A minibinder against gamma-glutamylcyclotransferase

The surface this binder covered, on gamma-glutamylcyclotransferase from a Deltaproteobacteria bacterium, combined a loop rich in proline and leucine, a largely hydrophobic stretch near the C-terminus, and a pocket bordered by aromatic and basic residues. All structures and changes in binding were computed predictions, not measurements.

Target sequence: MSDGRVWYFAYGSNMEAATLRGRRGVEPSRALRARAAGWRLVLDKPPLLPVGEAFANIVPDPHAAVLGVLYEITRADWEHLELTEGVRIGNYRSVTVRASSLAEPALEVNALALSSDRRDPTLGPSERYMARLVAGAEEHGLPAEYVAFLRAVPARPETPEAAAFRPLLEDVLRRRW

The 73-residue starting binder, our first baseline: MITKEDLKEIVEDVLDELGIKDEKLRKKATDGLVKNFGFDALELLRKAGLSDEEIREVLHEDIKGVLNNFEDV

Computed backbone of the complex, before any changes:
Amino acid sequence: MSDGRVWYFAYGSNMEAATLRGRRGVEPSRALRARAAGWRLVLDKPPLLPVGEAFANIVPDPHAAVLGVLYEITRADWEHLELTEGVRIGNYRSVTVRASSLAEPALEVNALALSSDRRDPTLGPSERYMARLVAGAEEHGLPAEYVAFLRAVPARPETPEAAAFRPLLEDVLRRRW
Amino acid sequence: MITKEDLKEIVEDVLDELGIKDEKLRKKATDGLVKNFGFDALELLRKAGLSDEEIREVLHEDIKGVLNNFEDV
């Protein structure tokens, strides 16, 4: 039945192929633009590393929906995502969302997604981060009104802490490949 | 028992391994991860039967993974 593959619903920077395939090293066998009803996108999730910025999250909301990408990935890739998103140390937790394809083929599945109980409404996303969400949404052809919604999210210039830390991580990532 | 001091040592070992030498960034990473450590995840690992040494290895791997992947979801 399952050949070690699962559905993963991505709603953040992992919608961008350069992020998912490049930085995360995950190669999906399928990618479908999709909708998860009963959830709302929020941009006030603080990272474990407190750089003064926030990231995407989804919270339950019976009157809302989140658009994103359904990826078919291996269970090993899902475990890698859990590791690098800090699931075992409390950055995110795994949840199941009911997701449906927005286009052909028609598909409705229980998909794995990442959610967090951590919120800090004093924080917001960087312009750099939101550009990746927009790029991923456009790349997968999400509806124009949803892309416009993402473009309208209030965003801030990158913080000095984030700017200082990011080049160090980029150098490390190059060495690991 | 994994203590706050143990977590601090693990974070500092990871930062050394990653070659991160900036004192301000090291302190921010160490203090942030120690403050934000998820005890629910620790309890899950213990219920799975992992020894303290195995848990230290998981924490080392997971903290490295988080630091290597600067941006969340």

1. For the binder carrying G32Y, predicted association was strongly disfavored relative to the baseline. Gly32, in binder helix 2, had only grazed the target's Leu48 and Pro50. The variant could not be placed reliably, so perhaps this baseline could not accommodate a ring there.

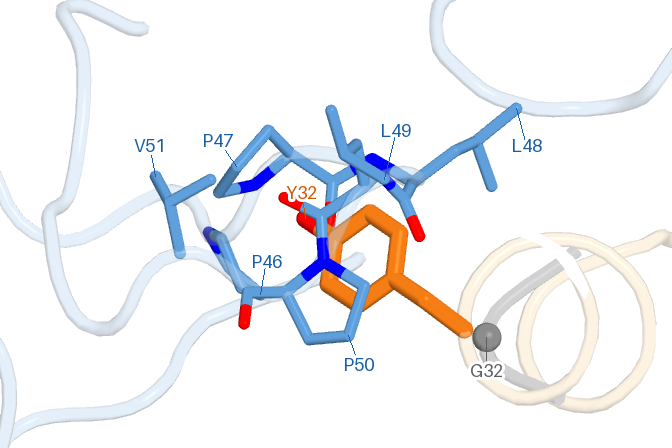
G32Y laid onto the earlier pose beside target Pro46 to Val51, with the old side chain gray, the new one orange and target residues blue. In every panel, a dashed line is a polar contact in that particular model; the text counts only contacts that most of the models share.

2. The computed effect of G32K was highly unfavorable for binding. Lysine put a charge where glycine had faced the target's nonpolar loop, a plausible mismatch, although the binding mode was too uncertain to confirm it.

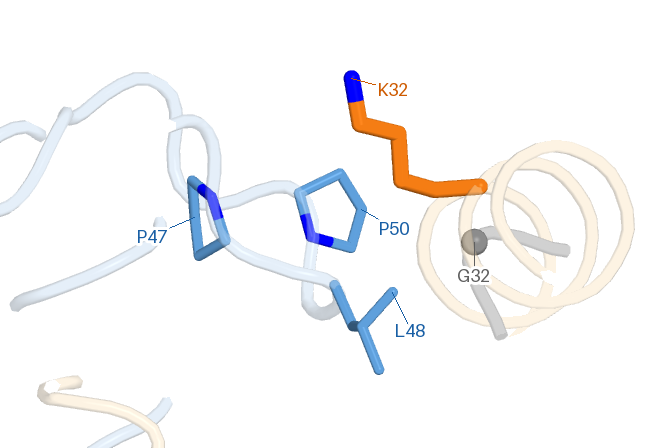
G32K beside target Pro47, Leu48 and Pro50.

3. When the binder took on K28Q, engagement was predicted to be roughly preserved. Either side chain reached from helix 2 to the target's Glu161, which may explain the tolerance. Lys28 stayed.

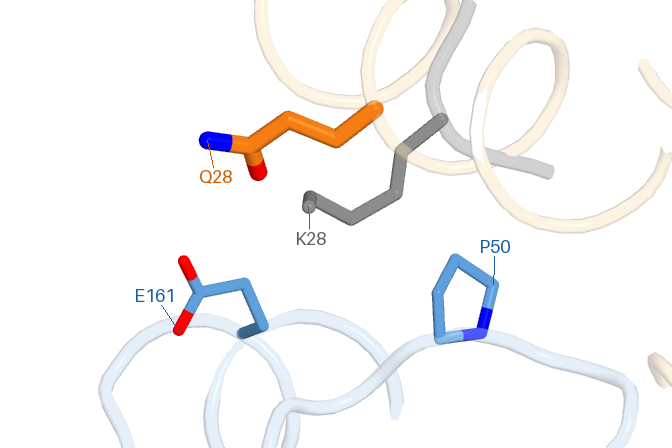
K28Q beside target Pro50 and Glu161.

4. Modelling G32I+L67K suggested far poorer binding. The pair added bulk at binder position 32 and charge at 67, where leucine had met the target's Leu49. No dependable arrangement emerged, and neither substitution could be blamed alone.

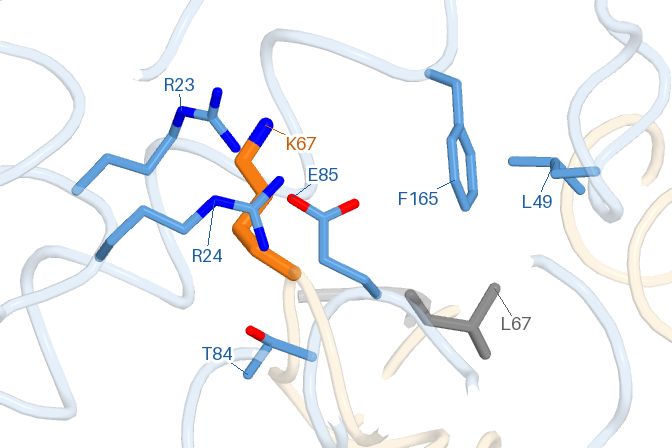
L67K laid onto the earlier pose near target Arg24, Leu49 and Glu85.

5. With E61K+F70M, the modelled binder appeared to bind about as tightly. Binder position 61 exchanged a salt bridge with the target's Arg88 for a nearby like charge. Met70 kept phenylalanine's contact with target Leu169 but lost Leu49. Those interactions seemed dispensable here, and the baseline stood.

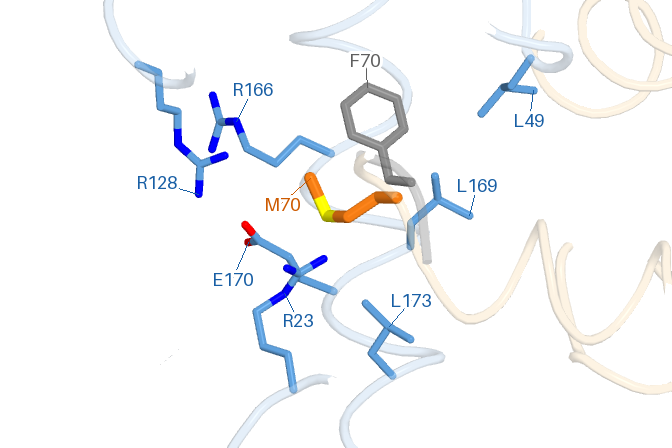
F70M near target Leu49, Arg166 and Leu169.

6. The predicted outcome of V11F was a large improvement, and it joined the baseline. Neither side chain, in binder helix 1, steadily touched the target. Elsewhere, binder Phe37 gained contact with target Asn91, and binder Leu44 and Ile63 with target Ile89. The larger ring may have acted indirectly, adjusting how the binder's helices sat together.

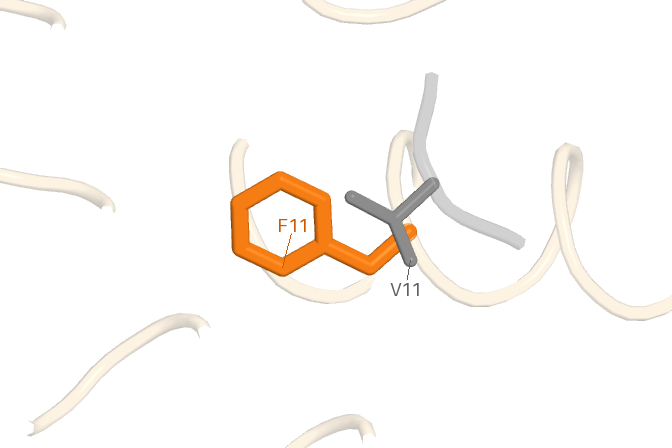
V11F, with no target residue close enough to be drawn.

7. For the binder carrying I63Q+D72Y, computed association was disfavored relative to the new baseline. Ile63, in binder helix 3, had touched the target's Leu48 and Ile89, while polar glutamine kept only Ile89. In the binder's tail, Tyr72 reached more neighbors but gave up aspartate's salt bridge to target Arg24. Either loss could have mattered.

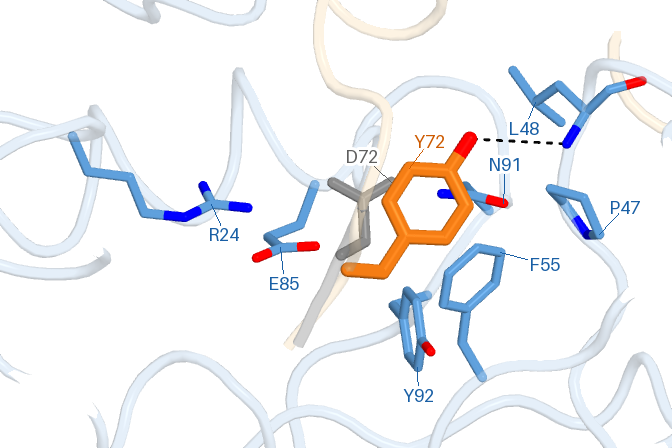
D72Y among target Arg24, Phe55, Asn91 and Tyr92.

8. The predicted effect of F70Y was about neutral. The binder's ring stayed against target Leu169 and traded Arg166 for Arg23, suggesting room for a hydroxyl but little use for it. Phe70 remained.

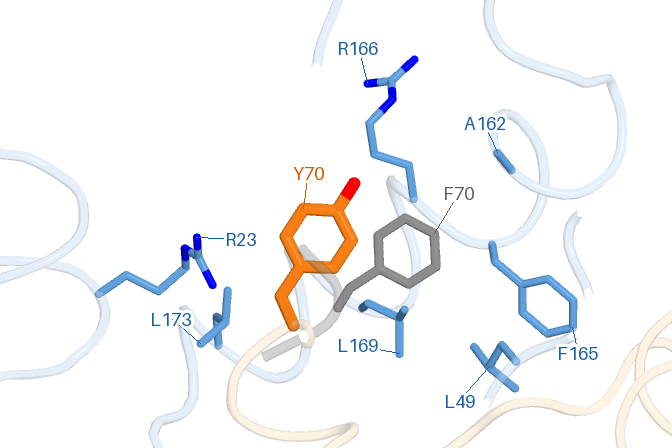
F70Y near target Arg23, Arg166 and Leu169.

9. When the binder took on L25V, engagement was expected to be impaired. Leu25, in binder helix 2, had rested against the target's Ala164 and Phe165. Valine kept only Phe165, probably because it was too short to span that nonpolar patch.

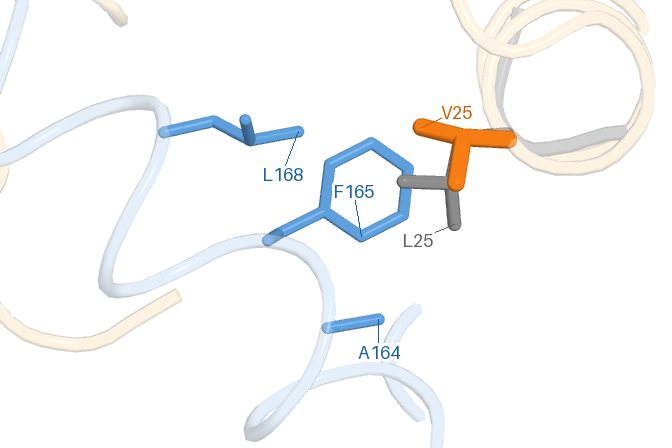
L25V beside target Ala164, Phe165 and Leu168.

10. Modelling L25D+F37Y suggested much poorer binding. Binder Tyr37 lost phenylalanine's contact with target Ile89 but hydrogen-bonded to Asn91 and the backbone of Pro46 and Pro47. Binder Asp25 lay against the target's Phe165 and Leu168. Drawing a carboxylate out of water there was probably costly, though this round did not isolate it.

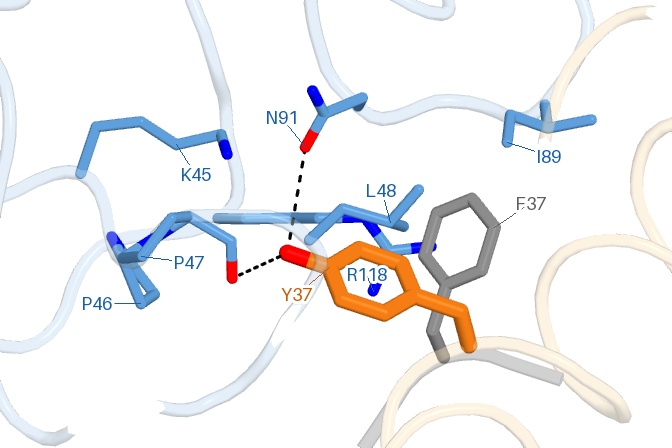
F37Y among target Pro46, Pro47, Ile89 and Asn91.

11. With K28R, the modelled binder appeared to bind less tightly. Lysine and arginine both touched the target's Glu161 and formed a salt bridge with it, so the contacts left the difference unexplained.

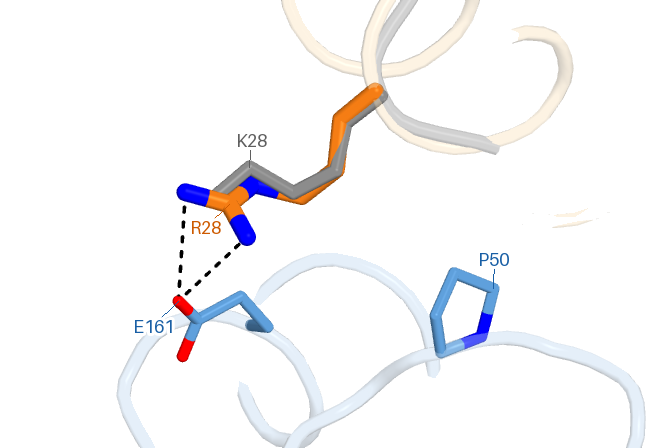
K28R beside target Pro50 and Glu161.

12. The predicted outcome of G32Y, now alongside binder Phe11, was an improvement, and it entered the baseline. Where glycine had merely brushed target Pro50, tyrosine lay along Leu48, Leu49 and Pro50, a nonpolar surface suited to a ring. Only V11F distinguished this variant from that of round 1, so Phe11 may have positioned the helices to admit tyrosine.

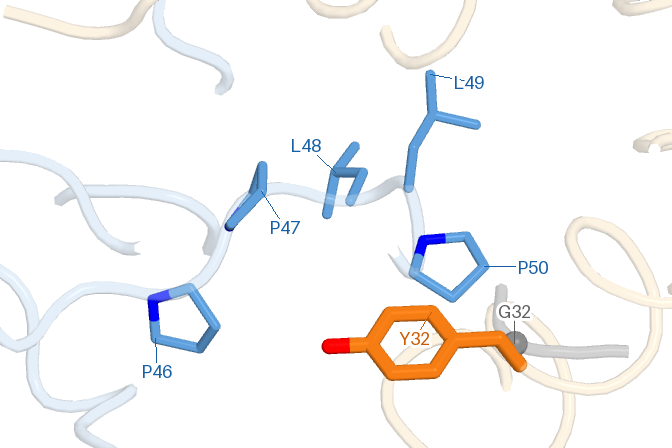
G32Y beside target Pro46 to Pro50.

13. For the binder carrying N68M, predicted association was disfavored. This helix 3 position shifted from the target's Leu173 to Val172, while binder Asp72 lost hydrogen bonds to target Ser13 and Asn91. Methionine may have unsettled the neighboring tail.

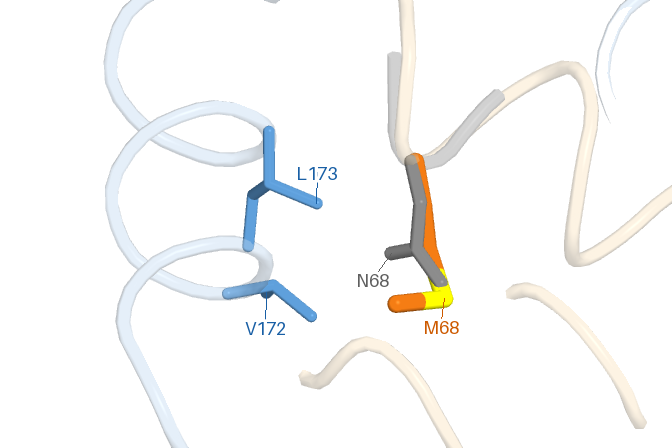
N68M beside target Val172 and Leu173.

14. The computed effect of F37W+L67S was favorable, and both were carried forward. Binder Trp37 kept the target's Leu48 and Arg118, left Ile89, and gained Pro47 and Asn91. It also hydrogen-bonded to the Pro47 backbone, through a ring NH that phenylalanine lacks. Binder Ser67 touched target Leu49, as leucine had. Tryptophan offered a chemical rationale, but the credit belonged to the pair.

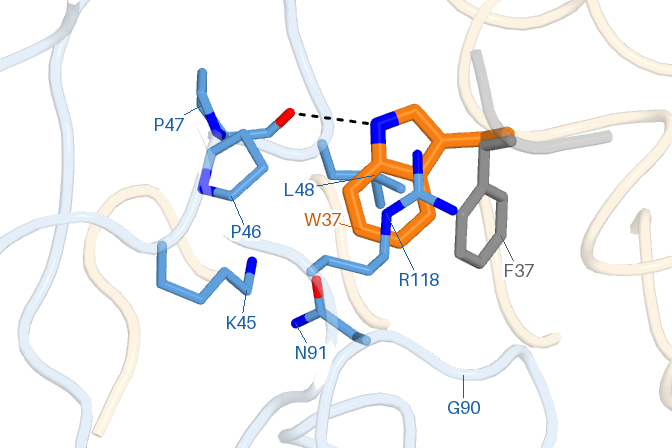
F37W among target Pro47, Leu48, Asn91 and Arg118.

15. When the binder took on L18F+F70M, engagement was predicted to be impaired. Phe18, in binder helix 1, added target Val172 to leucine's contact with Leu169. Binder Phe70 had nestled among the target's Val51, Ala162, Phe165 and Arg166, whereas methionine only skimmed Arg23 and Phe55. Vacating that site may have hurt, but F70M had been tolerated in round 5, in different surroundings, and Phe18 could also have been responsible.

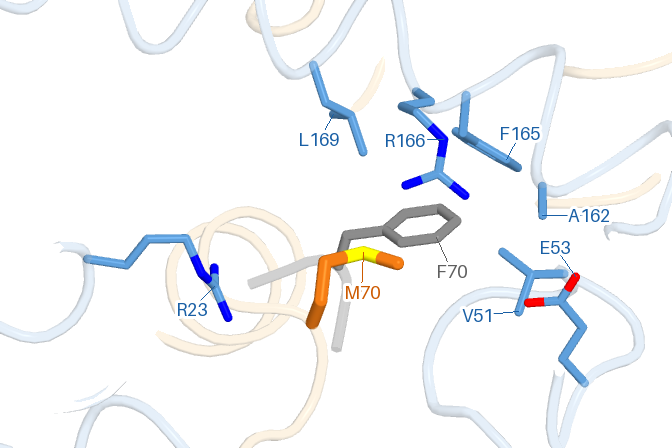
F70M near target Arg23, Val51, Phe165 and Arg166.

The best design was therefore that of round 14, carrying V11F+G32Y+F37W+L67S. It was predicted to bind far better than the start, with a confidently modelled interface.

Final sequence: MITKEDLKEIFEDVLDELGIKDEKLRKKATDYLVKNWGFDALELLRKAGLSDEEIREVLHEDIKGVSNNFEDV

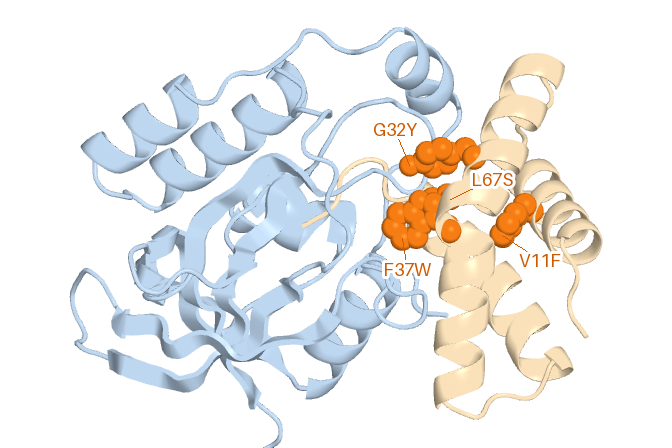
The final complex, with the target pale blue, the binder pale orange and side chains that differ from the start as orange spheres.

So what did this target want from a binder? The predictions favored aromatic residues at binder positions 32 and 37, covering the target's loop around Pro47 and Leu48 and hydrogen-bonding to its backbone. Tyr32 was favored only with Phe11 present, away from the interface, and Trp37 was assessed only together with Ser67. They also favored binder Leu25 against target Ala164 and Phe165, Lys28 beside target Glu161, and hydrophobic Ile63 against target Leu48 and Ile89.

In the preferred model, the binder's tail carried much of the remaining interface. Phe70 met the target's Val51 and Phe165, acidic Glu71 and Asp72 paired with target arginines and Lys45, and Val73 sat against target Tyr11 and Tyr92. The predictions argued against valine at binder position 25, arginine at 28, methionine at 68, and large side chains at 32 without Phe11. Aspartate at 25, glutamine at 63 and tyrosine at 72 also warranted caution, although each was tried only within a pair.